# A nanobody against the aromatic face of a cold shock domain

The surface covered by this nanobody belongs to a cold shock domain-containing protein from a Caldilineaceae bacterium. It consists of strands bearing exposed aromatic side chains, bordered by loops with charged residues and proline.

Target sequence: MSKPKLQDQTLFCSRCGISFVWSVQEQDADGAAEGNTTPRFCPGCRYLLPGENRERGLVKWYNVRKRYGFITRAEGADLFVHGSALSKASRLHPGDLVEFDVEADPRGPTARSVKILVQADKSVT

Starting binder sequence: EVQLVESGGGLVQAGGSLRLSCVASGISIGDSPNAWYRQPPGNERDWVATIVEEVTAYADSVKGRFTVSRDNAKNTLYLQMNSLEPEDTATYYCWDDDAEIWGQGTLVTVSS

In silico complex, binder last:
């Protein structure tokens, strides 16, 4: 069976409600993957959403010397984080936007596999 | 010998308050992450609160009602529990991360 010709589509973001265009080029890139071809979120919200099975939060506090800190989330308890959950070159600062997994740990719920998505502006020094 | 010993548990009516203590011996708790856990009857231990240096975090179920603190001069971790509910009934345990030890627990019973 030949596939129908594609046209730009207007979709609505499930998160913020804004309309956005799902272009033919984007549909071609997505179109072979049946279960996940229609985007649910606008481009802006896509940057704010975590990867599959991940959460996002803001760094509340981080002690660089001891490599401990906390991450606050929109929902759920603040998470403990240790520097071992980061790449070696990374350090956290208050206000950083991060993405992570959550695991149980004797220190409380703990962030793992932490990725910094947006660094806080540190223009005050 | 390295030990943590909890105390201050007891029977209290709903809406009441208790302060739990966890006294450390053989170690200093000053720079260690410390936590409170609780084990309701017939259930697994649940995280309650953590303190690292002077920064605290709480489980959603206790936020605003419980306060964790410590007094390094007394080598003691505290849990102030206010506005207690029957669902807070549990054995409460303290944890010291550097020593990787639990206390023996203190029972809190909240009656309706």
């Amino acid at each position: 069976m030949s596939k129908p010709k594609l046209q730009d589509q207007t979709l609505f973001c499930s998160r913020c409600g804004i309309s956005f265009v799902w272009s033919v080029q984007e549909q071609d890139a997505d179109g072979a993957a049946e279960g996940n071809t229609t985007p649910r979120f606008c481009p802006g919200c896509r940057y704010l959403l975590p990867g599959e099975n991940r959460e996002r939060g803001l760094v509340k506090w981080y002690n660089v010397r001891k490599r401990y800190g906390f991450i606050t989330r929109a929902e759920g308890a603040d998470l403990f984080v240790h520097g071992s959950a980061l790449s070696k070159a990374s350090r956290l600062h208050p206000g950083d936007l991060v993405e992570f997994d959550v695991e149980a740990d004797p220190r409380g719920p703990t962030a793992r596999s932490v990725k910094i998505l947006v660094q806080a502006d540190k223009s005050v020094t | 010998e390295v030990q943590l010993v909890e105390s201050g548990g007891g029977l209290v009516q709903a809406g009441g308050s208790l302060r739990l203590s966890c006294v450390a011996s053989g170690i200093s708790i000053g720079d260690s992450p410390n936590a409170w856990y609780r084990q309701p009857p017939g259930n697994e231990r649940d995280w309650v609160a953590t303190i690292v240096e002077e920064v605290t975090a709480y489980a959603d179920s206790v936020k605003g009602r419980f306060t964790v603190s410590r007094d390094n001069a007394k080598n003691t971790l505290y849990l102030q529990m206010n506005s207690l509910e029957p669902e807070d009934t549990a054995t409460y345990y303290c944890w010291d991360d550097d020593a990787e030890i639990w206390g023996q627990g203190t029972l809190v019973t909240v009656s309706s």

Numbering runs sequentially along each chain and follows no antibody convention. All structures and outcomes here are computed predictions, and no binding has been measured. Each design is made from, and compared with, the best one so far, called the working design.

## CDR1, CDR2 and the aromatic strands

The first design replaces A with F at position 35 and V with W at position 55. Binder A35 only grazes target P106, while V55 rests on target W61 and F70. The pair is predicted to be severely damaging. No reliable pose emerges, perhaps because one or both rings are too bulky.

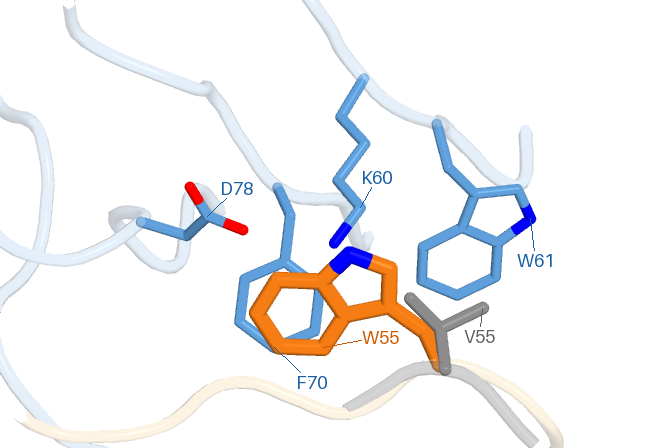
V to W at position 55, overlaid on the earlier pose near target K60, W61, F70 and D78, with the old side chain gray, the new one orange and target residues blue. These views use one predicted model apiece and draw its polar contacts as dashes; the description keeps to bonds found in a majority of the models.

Next come T to N at position 50 and V to L at position 52. Binder T50 hydrogen-bonds to the backbone of target R107, and V52 nestles among target W61, Y68, F70 and F80. Predicted affinity is far lower, and the complex is uncertain. Leucine may crowd the rings, or asparagine may lose the backbone bond.

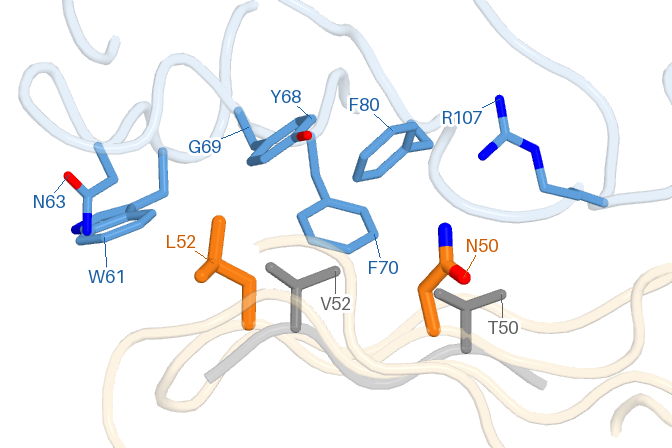
T to N at position 50 and V to L at position 52, with target W61, Y68, F70, F80 and R107.

Another design combines D to A at position 31, V to L at position 52 and V to M at position 55. Binder D31 forms a salt bridge with target K66, and both valines lie on the aromatic strands. It scores far below the working design, without a dependable pose. Leucine at 52 again falls under suspicion, although the lost charge could suffice.

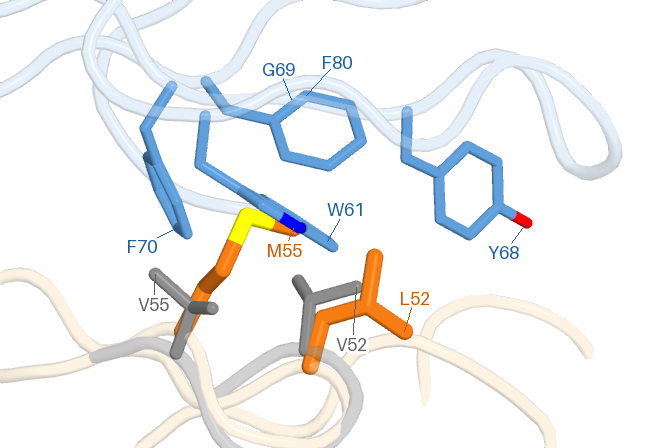
V to L at position 52 and V to M at position 55, overlaid on the earlier pose beside target W61, Y68, F70 and F80.

A single replacement, D to V at position 31, concerns the same partner of target K66. The design is predicted to bind much worse and cannot be placed with confidence. Valine cannot pair with a lysine's charge, which suggests that the starting interface depends on this salt bridge.

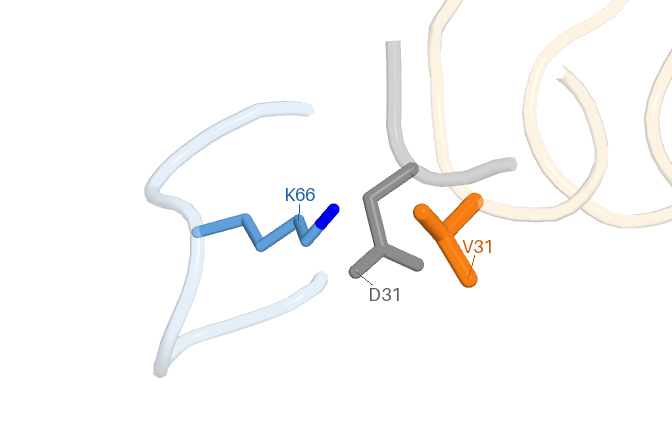
D to V at position 31, with target K66.

The following design has E to D at position 53, V to Y at position 55 and W to Y at position 95, in CDR3. Binder E53 touches target W61 and hydrogen-bonds to N63, V55 covers target W61 and F70, and W95 lies against target P106. The combination is predicted to bind better and becomes the working design. Binder D53 keeps the glutamate's contacts and adds a salt bridge to target K66, Y55 extends to target K60, and Y95 stays on the proline. The added charge pair and broader packing may both help, but their shares cannot be separated.

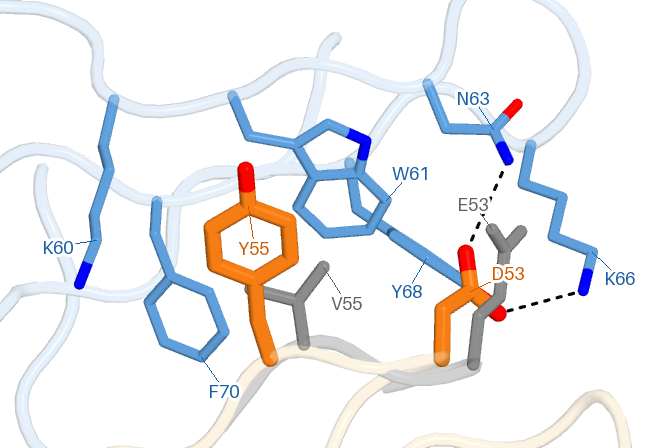
E to D at position 53 and V to Y at position 55, with target K60, W61, N63, K66, Y68 and F70.

P to V at position 33 alters a CDR1 residue that touches target Y68 and R107. Predicted affinity is higher, and the replacement is carried forward. Valine meets target F80 and R107, while binder V52 loses F80 and binder D53 moves its hydrogen bond from target N63 to Y68. A compact, branched side chain may fit better here, or removing proline may let the loop settle.

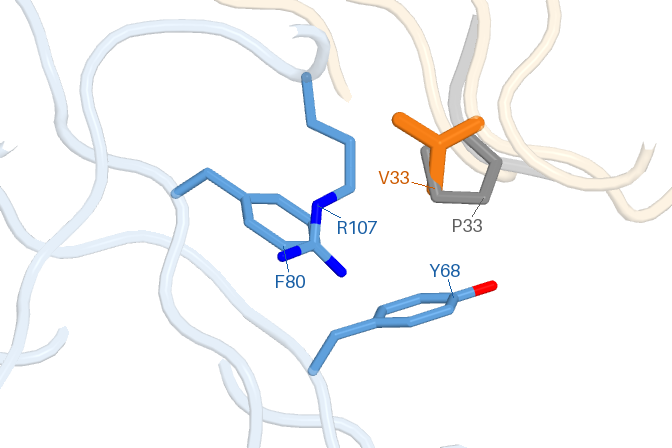
P to V at position 33, with target Y68, F80 and R107.

## The bordering loops

Binder Y58 makes only glancing contact with target A77. Y to V at position 58 is predicted to be tolerated, with no real gain, and is not kept. Valine is equally peripheral, although binder A57 now reaches target D78. The tyrosine ring seems to contribute little.

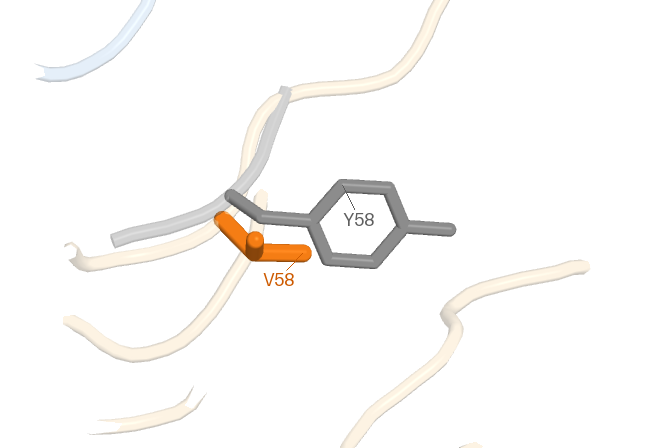
Y to V at position 58, with no target residue near enough to be drawn.

In CDR3, D to N at position 97 changes a residue that lies against target R107 and forms a salt bridge with it. This design scores below the working design and is set aside. Asparagine still touches the arginine, but the bridge disappears, as does the hydrogen bond from binder D53 to target Y68. Since the two side chains are similar in shape, the charge is probably what matters.

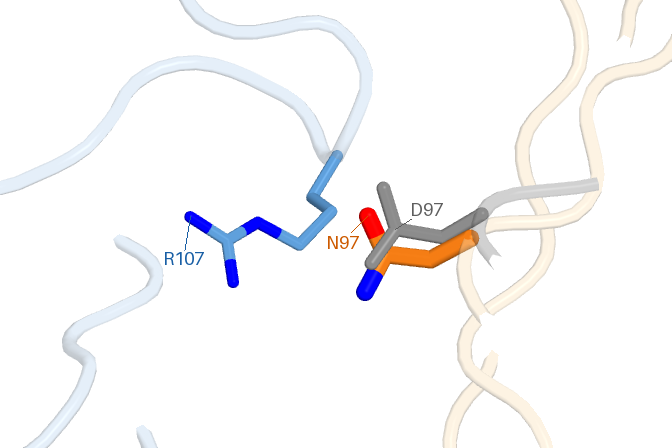
D to N at position 97, with target R107.

## Around target Y68 and K66

V to A at position 52 is paired with T to A at position 56. Binder V52 now touches target Y68 and F70, whereas T56 has no lasting contact. The pair is predicted to be advantageous, and both alanines enter the working design. Binder A52 meets target W61, Y68 and F70, and A56 brushes target K60. Nearby, binder V33 gains target Y68, T50 packs against target R107, and D53 recovers its bond to target N63. A smaller residue at 52 may let the loop sit closer, consistent with the leucine designs, though neither replacement is isolated.

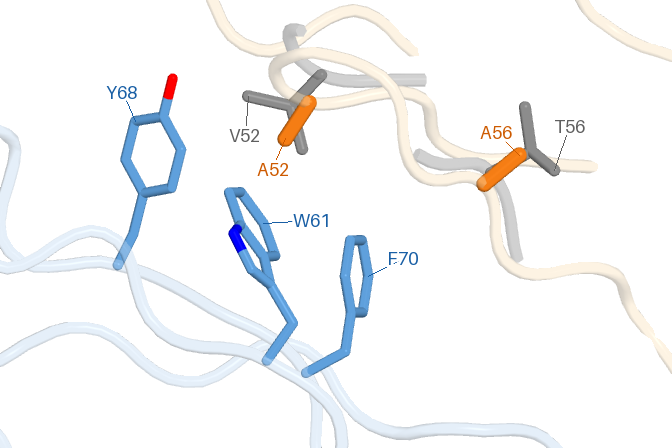
V to A at position 52 and T to A at position 56, with target W61, Y68 and F70.

V to Y at position 33 changes the residue now lying among target Y68, F80 and R107. Predicted affinity falls sharply, and no credible pose remains. A space that accepts proline or valine is probably too small for tyrosine.

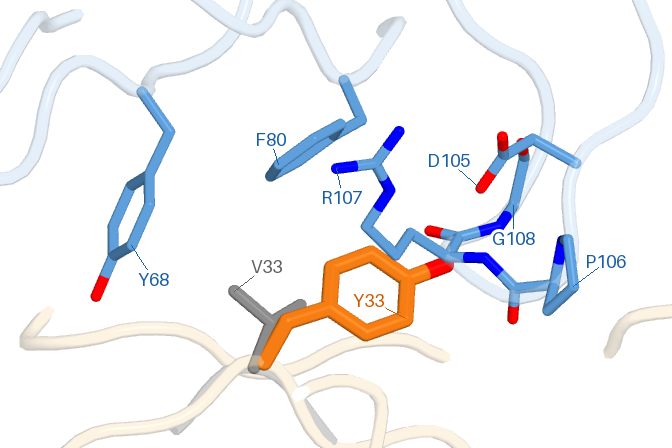
V to Y at position 33, overlaid on the earlier pose near target Y68, F80 and R107.

The next replacements are D to R at position 53 and Y to R at position 95. Binder D53 touches target W61, hydrogen-bonds to N63 and Y68, and pairs with K66, while Y95 covers target P106. The design is predicted to bind far worse, with its placement unresolved. Arginine at 53 would put like charges together, and at 95 it removes a ring from the proline. Either could be responsible.

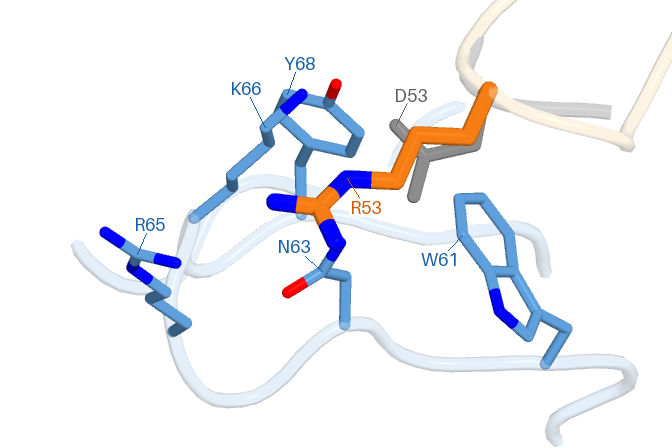
D to R at position 53, overlaid on the earlier pose near target W61, N63, K66 and Y68.

Another design brings together G to R at position 30, D to E at position 31 and Y to F at position 95. Binder G30 has no stable contact, D31 by now scarcely reaches target K66, and Y95 rests on target P106. Predicted affinity is essentially unchanged, so the working design stands. Binder R30 finds no steady partner, E31 restores a salt bridge to K66, and F95 keeps the proline contact. The bridge may add little now that binder D53 engages the same lysine.

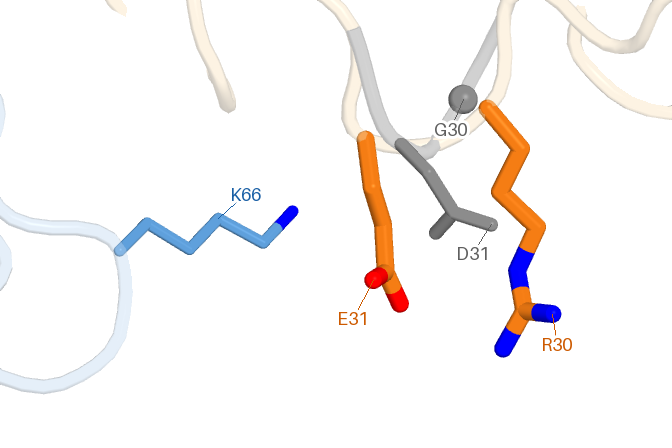
G to R at position 30 and D to E at position 31, with target K66.

## Over target F70, W61 and P106

A to S at position 57 accompanies Y to W at position 95. Binder A57 touches target F70 and D78, and Y95 touches target P106. The design scores level with the working design and is not adopted. Both residues keep their partners, and serine adds a hydrogen bond to the backbone of target D78. That bond may only repay the cost of taking the hydroxyl out of water.

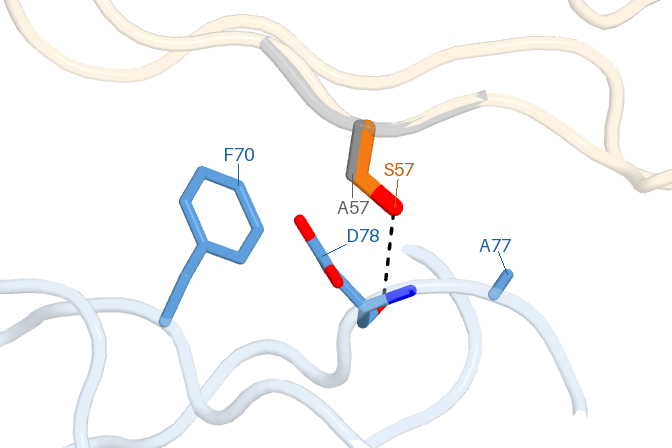
A to S at position 57, with target F70, A77 and D78.

Binder Y55 lies across target W61 and F70. Y to N at position 55 is predicted to be neutral, and tyrosine stays. Asparagine touches the same two rings, so this contact apparently does not require an aromatic side chain.

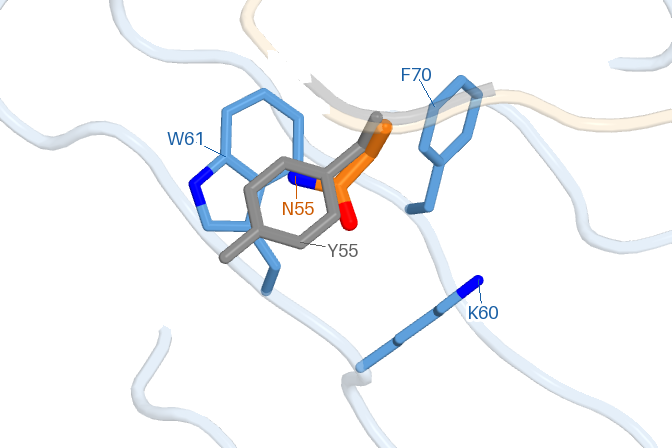
Y to N at position 55, with target K60, W61 and F70.

Y to M at position 55 and Y to N at position 95 change the tyrosines on target W61 and F70 and on target P106, respectively. Together they are predicted to be highly damaging, leaving no trustworthy pose. Since position 55 has just done without its ring, position 95 is the likelier cause.

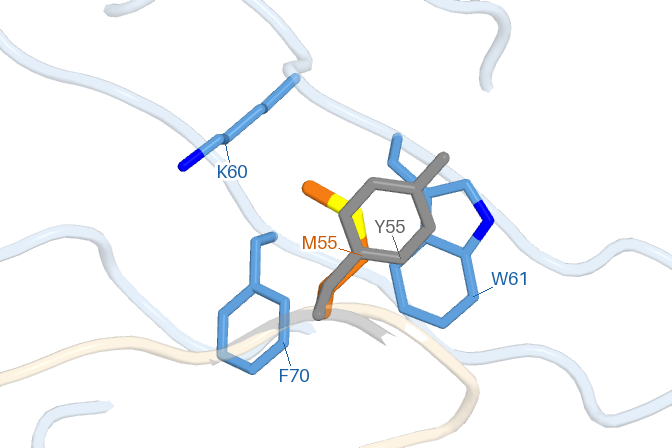
Y to M at position 55, overlaid on the earlier pose near target K60, W61 and F70.

Y to R at position 95 now appears alone, again replacing the ring on target P106. The design scores far below the working design, and the complex is poorly defined. Aromatic faces stack well on proline, and arginine probably substitutes badly, besides bringing positive charge near target R107.

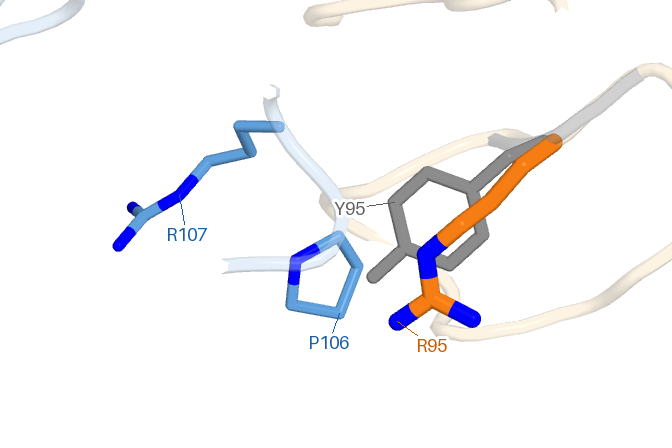
Y to R at position 95, overlaid on the earlier pose near target P106 and R107.

A further design joins Y to M at position 55, on target W61 and F70, with Y to V at position 58, beside target A77. Predicted affinity is about the same, and neither replacement is retained. Methionine covers both rings and reaches target K60, while valine remains marginal. Binder Y37 and D60 gain hydrogen bonds to the backbone of target G108 and A77, respectively, and binder T50 loses its packing against target R107. Tolerance of methionine here further implicates N95 in the earlier pairing.

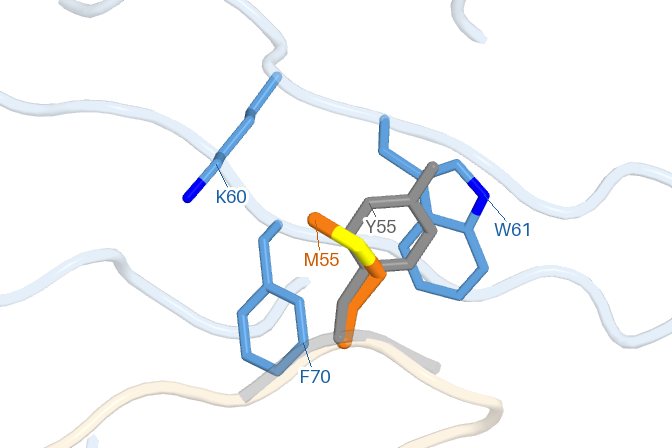
Y to M at position 55, with target K60, W61 and F70.

## What the surface asks of a binder

The best design carries V33, A52, D53, Y55, A56 and Y95. It is predicted to bind far better than the starting nanobody, with a confidently modelled interface.

Final binder sequence: EVQLVESGGGLVQAGGSLRLSCVASGISIGDSVNAWYRQPPGNERDWVATIADEYAAYADSVKGRFTVSRDNAKNTLYLQMNSLEPEDTATYYCYDDDAEIWGQGTLVTVSS

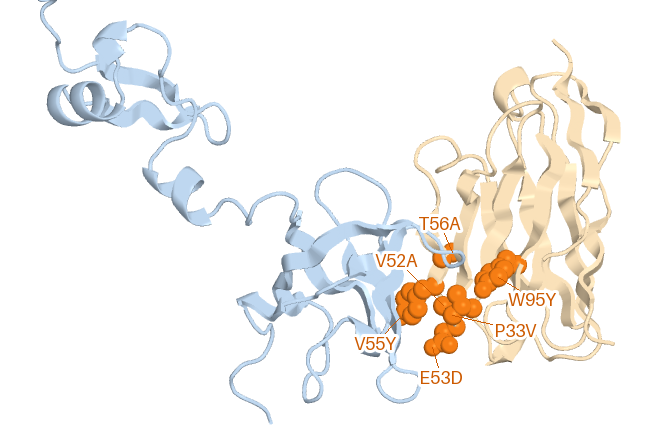
The final complex, with the target pale blue, the binder pale orange and side chains that differ from the start as orange spheres.

The predictions favor compact nonpolar residues against target W61, Y68, F70 and F80: valine at binder position 33 and, less certainly, alanine at 52. They favor acids facing the basic loops, with binder D53 at target K66 and binder D97 at target R107. Target P106 appears to need an aromatic partner at position 95, where tyrosine, phenylalanine and tryptophan all serve.

Binder Y37 and T50 bond to the backbone of the target loop around P106, and binder W47 covers target A77, G108 and P109. These contacts persist in the best design, although none is tested alone. Binder positions 55 and 58 are more permissive, as are, apparently, 30 and 57.

The predictions argue against bulk at position 33 and probably 52, against arginine and probably asparagine at 95, against neutralizing 97, and against leaving target K66 without an acidic partner.